Q: A lone cysteine sits on a strand in the middle of this site on ferrous iron transport protein A from Gordonia.

The target is: MSESAQHTTTSADADGPARIRRSTLDRVHPGHTATVVGISGNAEPHVAHRLAVMGLVRGTEVTVLRAAPLRDPRQYRFRDTSICLRGAQTSLIEVDIDEPAGAAS

The starting minibinder is: SMRKVNIIVLIEDPEGFNYRGIVAEVEVSDEFLEELKKNGIKADEDGNPWVYEKQVEILINLMKKYEVDEELAKEILEQVEKLKKRLQ

Predicted starting complex, target first:
């Protein structure tokens, strides 16, 4: 799989169908929701364990509520609770982003 | 003039892994927001002040000085103390 490959989708000027994009949680824009795929293999086992115990496991939907000044930390909502996490942690959380048509522009 | 903002107060867990947040909606003047900024309390892109644990006393003192919802200031302090106890 290559993110550098040219897509064959239609022009950027038109609303396209919603698409799934693999990313990390720290890159999800405020107001958007992503689904956790897993924790990066680069995470120390202790960090990966704590993230999992908090409920940041495969299948969990996470919404980015807002970002602090300079964009770190950020407030996230999942499992009917909210918590603020630093980019140092959320860059380790792999997600799929289900973006509505037009949100990518 | 007065506008509504969310004051976000951050209480860091003891190991520094994450923050627990208190969100308080309040109506404030532009002068109050400028005083927060002058005291190192920064706002996000939507104008919402983000207050770290070390800055809570500053927030509360300025809320009292500008008569900004004294009941809310008391509630913020109570919530901060509750979170600190639970995180210990």
């Amino acid at each position: 799989m290559s993110e550098s490959a040219q897509h064959t989708t239609t022009s950027a000027d038109a609303d396209g169908p919603a698409r799934i994009r693999r990313s990390t949680l720290d890159r999800v824009h405020p107001g958007h929701t992503a689904t956790v795929v897993g924790i990066s293999g680069n995470a120390e086992p202790h960090v990966a364990h704590r993230l999992a115990v908090m409920g940041l496991v495969r299948g969990t939907e996470v919404t980015v509520l807002r970002a602090a000044p300079l964009r770190d930390p950020r407030q996230y909502r999942f499992r009917d609770t909210s918590i603020c996490l630093r980019g140092a942690q959320t860059s380790l959380i792999e997600v799929d982003i289900d973006e509505p048509a037009g949100a990518a522009s | 003039s007065m506008r509504k903002v969310n004051i976000i107060v951050l209480i860091e867990d003891p190991e520094g892994f994450n923050y627990r947040g208190i969100v308080a909606e309040v109506e404030v003047s532009d002068e109050f927001l400028e005083e927060l900024k002058k005291n190192g309390i920064k706002a996000d892109e939507d104008g919402n002040p983000w207050v770290y644990e070390k800055q809570v006393e500053i927030l509360i003192n300025l809320m009292k000085k500008y008569e900004v919802d004294e009941e809310l200031a008391k509630e913020i302090l109570e919530q901060v103390e509750k979170l600190k106890k639970r995180l210990q």

How do they meet?

A: Binder Tyr19 pairs backbone to backbone with that cysteine, Cys84. Binder Phe17 lies against the target's helices, and binder Trp50 covers target residues 66 to 69. All structures and binding effects here are computed, not measured.

Q: The starting design is our reference. Round one puts leucine in place of binder Phe17, which touches target Val47, Arg50, Leu51, Met54 and Gln89. Is predicted binding worse?

A: No, about the same, so Phe17 stays. Leucine keeps target Val47, Arg50 and Gln89, which apparently suffices, although binder Gly16 loses its hydrogen bond to target Arg86.

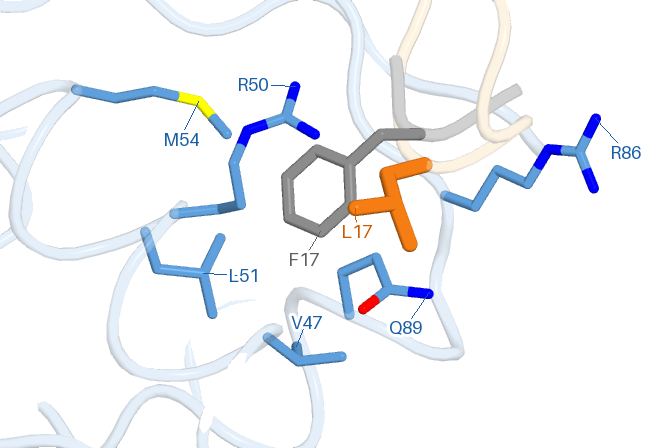
Leucine (orange) in place of Phe17 (gray), with target residues including Val47, Arg50 and Gln89 in blue. Here and below, any dashes link polar atoms that lie close in one sampled model; the description keeps to bonds found in a majority of the models.

Q: Lysine in place of Asn6, which grazes target Arg66 from the binder's first strand, improves predicted binding. Agree or disagree?

A: Agree, and this becomes the reference. The contacts don't explain it: lysine brings a like charge near Arg66, and binder Leu10 loses target Pro73.

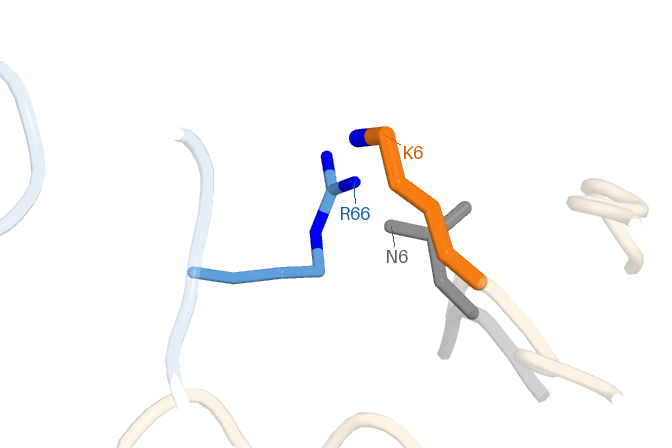
Lysine in place of Asn6, with target Arg66.

Q: Up, down or flat: predicted binding with methionine in place of Lys42, a loop residue resting on target Pro69?

A: Flat, so Lys42 stays. Methionine rests there too, suggesting that this contact needs no charge.

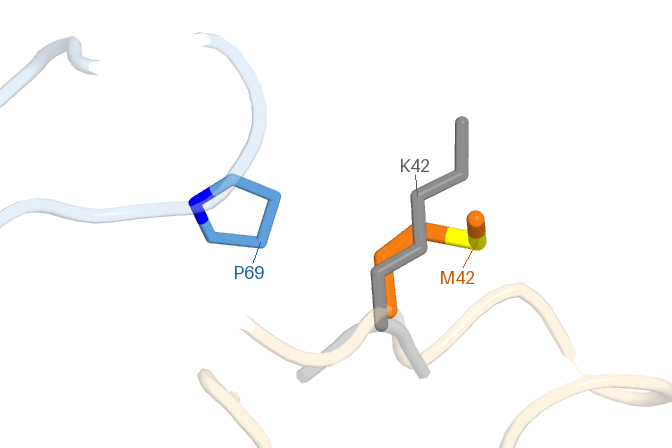
Methionine in place of Lys42, with target Pro69.

Q: Binder Glu15 forms a salt bridge with target Arg50. Is predicted binding worse with arginine in its place?

A: No, about the same, and the reference stands. Like charges now sit close together, so that bridge probably contributes little.

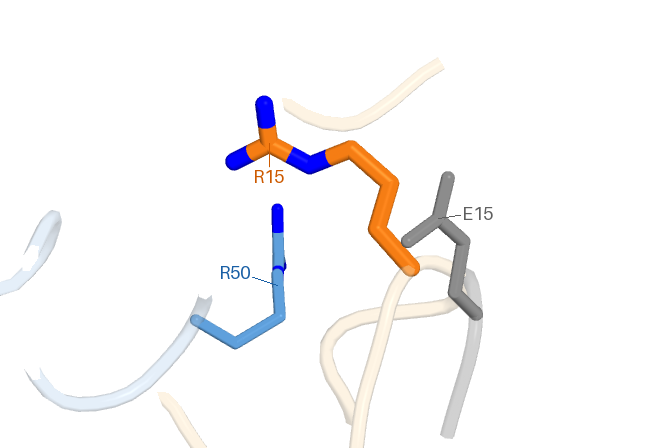
Arginine in place of Glu15, with target Arg50.

Q: Take alanine in place of Leu10, which contacts target Cys84, and tryptophan in place of Glu45, which brushes target Arg71. Would you agree that predicted binding improves?

A: Disagree; it is far worse, and both are dropped. Neither new residue holds a steady target contact. Losing leucine's packing may hurt, as may an exposed tryptophan, but the effects can't be separated.

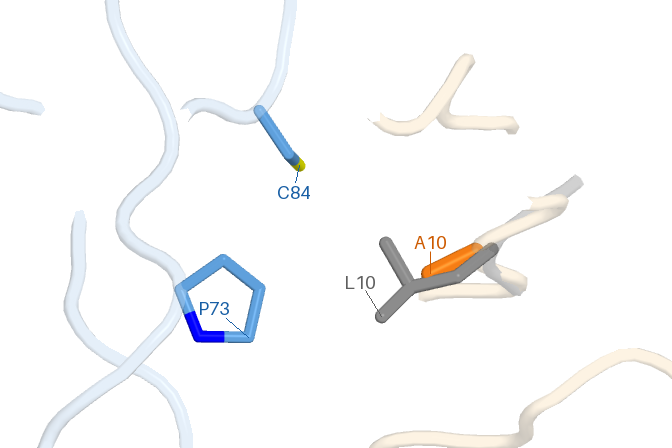
Alanine in place of Leu10, with target Pro73 and Cys84.

Q: Next come glutamate in place of Asp13, valine in place of Asn18 and histidine in place of Arg20. Asp13 bridges to target Arg50, and the others lean on target Ile83. Is predicted binding up, down or flat?

A: Up, and all three enter the reference. Glu13 keeps the bridge, His20 only skims Ile83, and Val18 meets target Met54, Ile83 and Leu85, while binder Phe17 loses target Leu51 and Met54. Valine plausibly suits that nonpolar patch, though no edit is isolated.

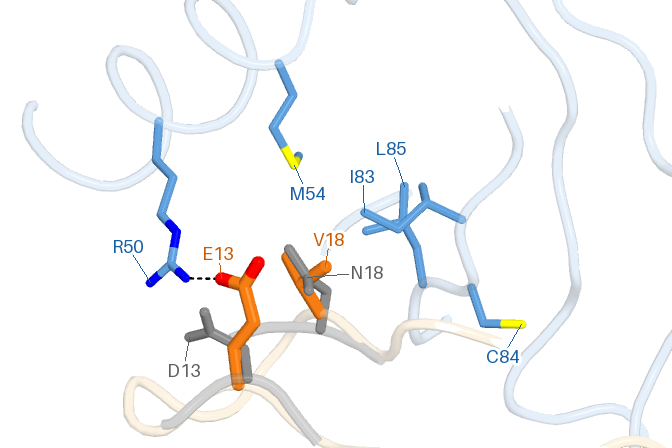
Valine in place of Asn18 and glutamate in place of Asp13, with target Arg50, Met54, Ile83 and Leu85.

Q: Consider arginine in place of Glu15, now only grazing target Arg50, with proline in place of Gly21, a second-strand residue lacking steady target contact. Is predicted binding worse?

A: No, far better, and both carry forward. Arg15 has no steady partner, but Pro21 nestles against target Gln75, Ser82, Ile83 and Cys84, and binder Phe17 gains target Leu51 and Leu85. Since arginine alone changes little on an earlier reference, proline is the likelier cause, perhaps filling a gap and stiffening the backbone.

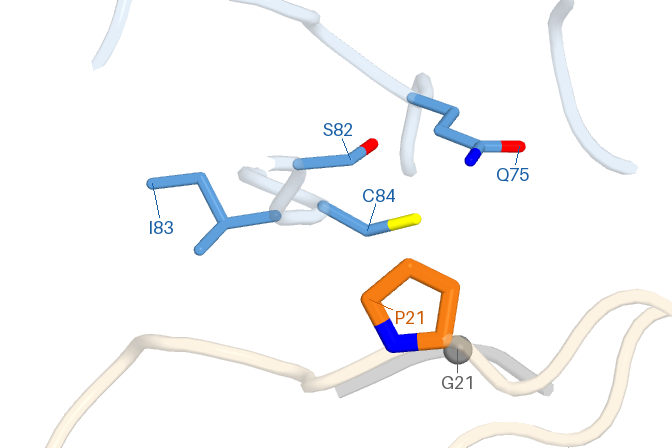
Proline in place of Gly21, with target Gln75, Ser82, Ile83 and Cys84.

Q: Threonine in place of Val18, which covers target Met54, Ile83 and Leu85, improves predicted binding. Agree or disagree?

A: Disagree; it is worse, so Val18 stays. Threonine touches the same three, while binder Tyr19 loses its packing against target Cys84. The shapes are similar, so the hydroxyl probably suits this greasy patch poorly.

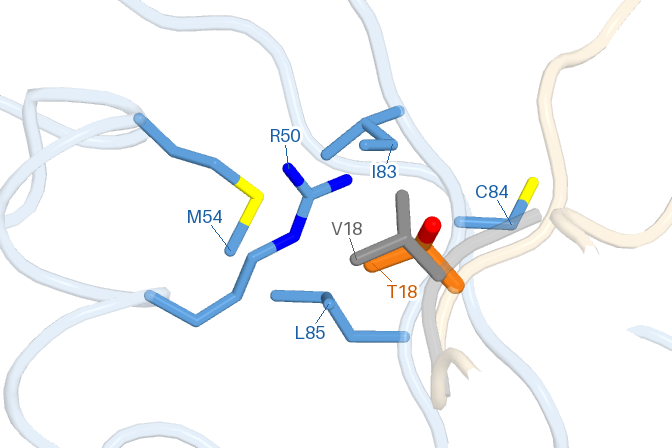
Threonine in place of Val18, with target Met54, Ile83 and Leu85.

Q: Now valine in place of Phe17, which contacts target Val47, Arg50, Leu51, Leu85 and Gln89, plus tryptophan in place of Asp44, which skims target Ala67, Ala68 and Pro69. Which way does predicted binding go?

A: Down, and neither is kept. Val17 reaches only Val47, and Trp44 just brushes Pro69. Binder Val18 and Lys42 also lose target Met54 and Pro69, respectively. Valine may be too short, though either edit could be responsible.

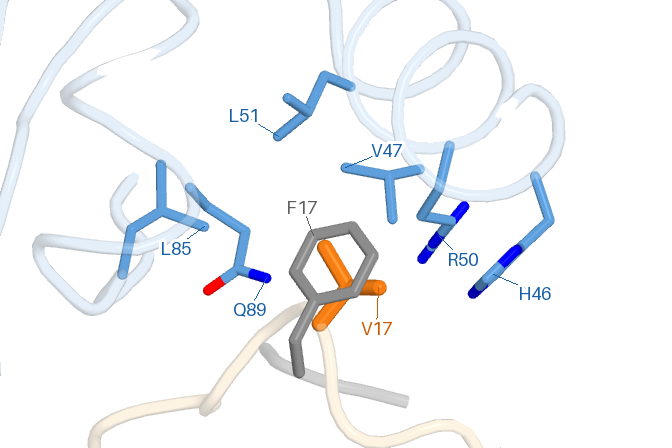
Valine in place of Phe17, with target Val47, Arg50, Leu51, Leu85 and Gln89.

Q: Suppose leucine goes in place of Phe17 at the target's helices, glycine in place of Pro21 on its strands, and methionine in place of Ala43, which grazes its Pro69. Is predicted binding worse?

A: Yes, far worse, so the reference holds. Leu17 keeps target Val47, Arg50 and Gln89, Met43 still grazes Pro69, and Gly21 loses all of proline's contacts. Leucine alone is tolerated in round one, so losing proline is the main suspect, although methionine isn't cleared.

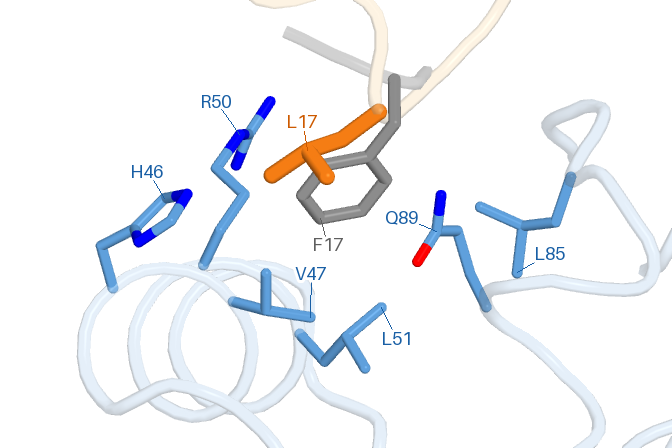
Leucine in place of Phe17, with target Val47, Arg50, Leu51, Leu85 and Gln89.

Q: Isoleucine in place of Val23, a strand residue lightly touching target Arg66 and Gln75, improves predicted binding. Do you agree?

A: No, it's about equal, and Val23 stays. Isoleucine touches both just as lightly, so its extra carbon seems to find nothing to fill.

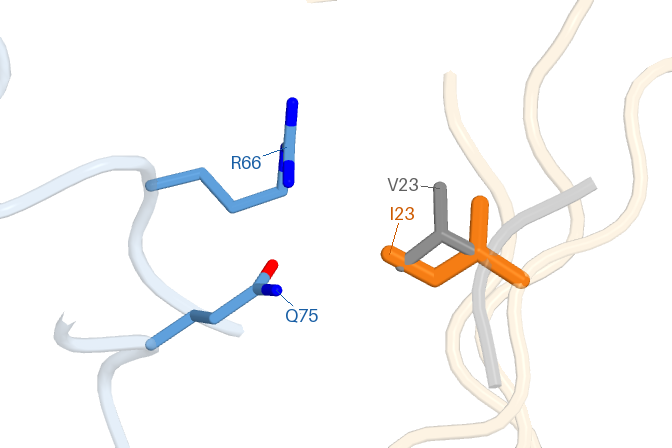
Isoleucine in place of Val23, with target Arg66 and Gln75.

Q: Up, down or flat: predicted binding with histidine in place of Phe17, still against the target's helices and Leu85?

A: Flat, so Phe17 remains. Histidine touches target Val47 and Gln89 and hydrogen-bonds to the latter, which may offset the lost packing.

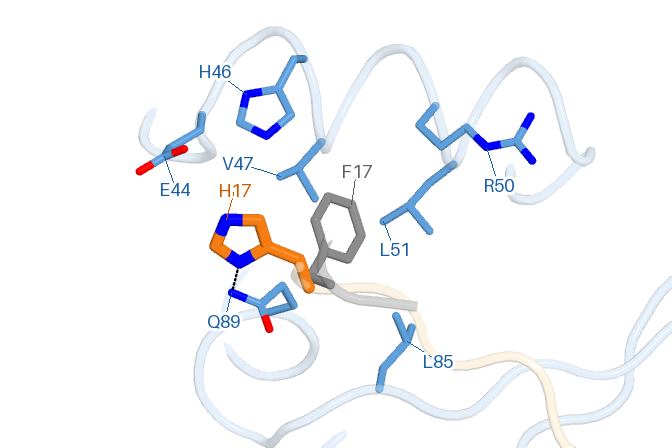
Histidine in place of Phe17, with target Val47, Arg50 and Gln89.

Q: Take aspartate in place of Lys6, serine in place of Leu10 and glutamate in place of Trp50. Lys6 touches target Arg66, Leu10 touches target Cys84, and Trp50 spans both plus target Ala67, Ala68 and Pro69. Is predicted binding worse?

A: Yes, far worse, and all are discarded. No reliable bound arrangement emerges, so new contacts can't be described. Stripping two hydrophobic side chains plausibly undermines the interface or the binder's fold.

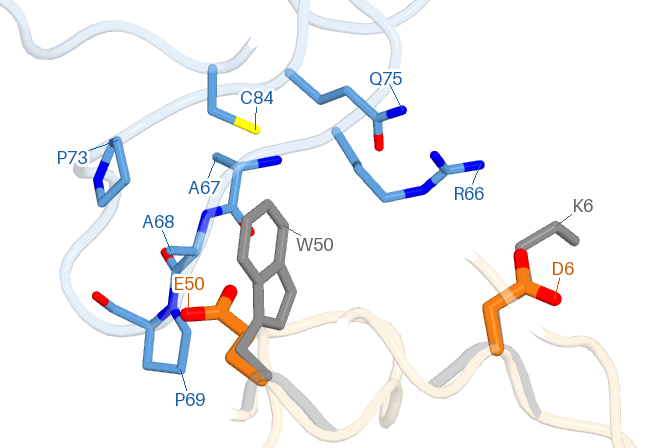
Glutamate in place of Trp50 and aspartate in place of Lys6, overlaid on the earlier design's pose, with target Arg66, Pro69 and Cys84.

Q: Isoleucine in place of Val18, on target Met54, Ile83 and Leu85, improves predicted binding. Agree or disagree?

A: Disagree; it's about equal, and valine stays. Isoleucine trades target Leu85 for Arg50, suggesting that either branched hydrocarbon serves.

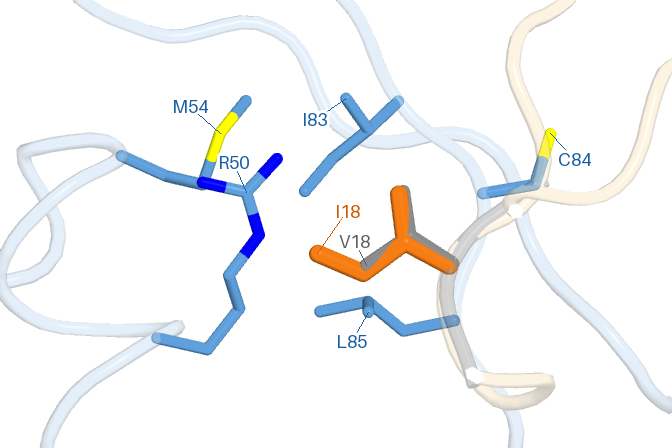
Isoleucine in place of Val18, with target Arg50, Met54, Ile83 and Leu85.

Q: Binder Tyr19 lies against target Pro73, Cys84 and Arg86, hydrogen-bonding to the latter two. With valine in its place, does predicted binding rise, fall or hold?

A: It holds, and Tyr19 stays. Valine retains the packing and backbone bond with Cys84, while binder Glu12 gains a salt bridge to target Arg86 and binder Leu10 reaches target Pro73. Neighbors may be compensating for the ring.

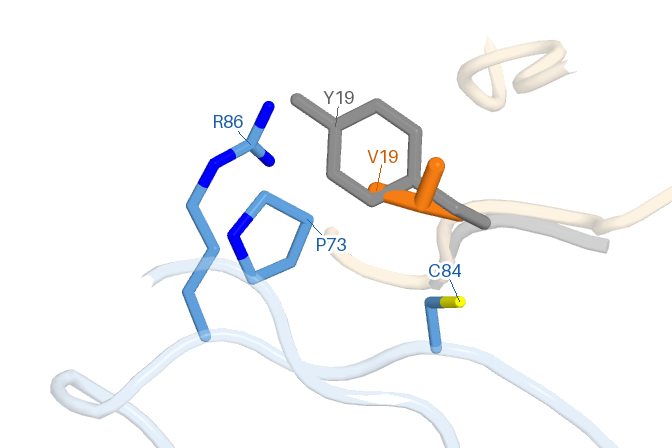
Valine in place of Tyr19, with target Pro73, Cys84 and Arg86.

Q: Is predicted binding worse with aspartate in place of Glu45, a loop residue just brushing target Arg71?

A: No, about the same, so Glu45 remains. Aspartate forms a salt bridge with Arg71, perhaps too exposed to water to add much.

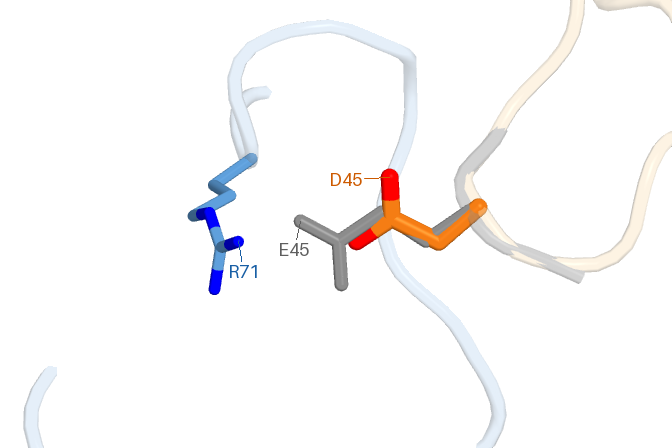
Aspartate in place of Glu45, with target Arg71.

Q: Now methionine in place of Val18, and phenylalanine in place of both His20 and Trp50. On the target, valine covers Met54, Ile83 and Leu85, histidine skims Ile83, and tryptophan spans residues 66 to 69 and Cys84. Predicted binding improves: agree or disagree?

A: Disagree; it is far worse, and none is kept. Phe20 settles against Ile83, but Met18 loses Leu85 and Phe50 loses Cys84. Thinner coverage of that target strand may be the cause, though no single edit can be blamed.

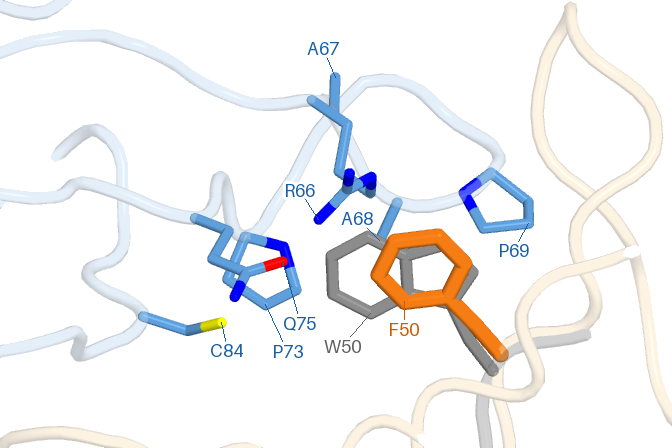
Phenylalanine in place of Trp50, with target Arg66, Ala67, Ala68, Pro69 and Cys84.

Q: Which design comes out best?

A: The one carrying Lys6, Glu13, Arg15, Val18, His20 and Pro21, predicted to bind far better than the start.

Its sequence is: SMRKVKIIVLIEEPRGFVYHPIVAEVEVSDEFLEELKKNGIKADEDGNPWVYEKQVEILINLMKKYEVDEELAKEILEQVEKLKKRLQ

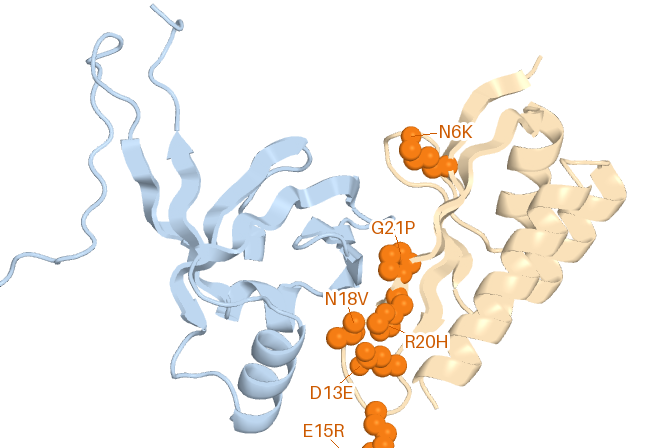
The whole final complex, with the target pale blue, the binder pale orange and side chains that differ from the start as orange spheres.

Q: What does this target want from a binder?

A: The predictions favor close nonpolar packing around target Ile83, Cys84 and Leu85. On the binder, that means proline at 21, valine or isoleucine at 18, and a backbone hydrogen bond from 19, where tyrosine or valine serves. Binder Leu10 and Trp50 complete the cover, although their value, like proline's, is inferred from combined edits. Binder position 17 accepts phenylalanine, leucine or histidine, and lysine is favored over asparagine at 6 for unclear reasons.

The predictions disfavor threonine at 18, and combinations that shrink binder positions 10, 21 or 50 or put valine at 17. Salt bridges from binder positions 15 and 45 make little predicted difference.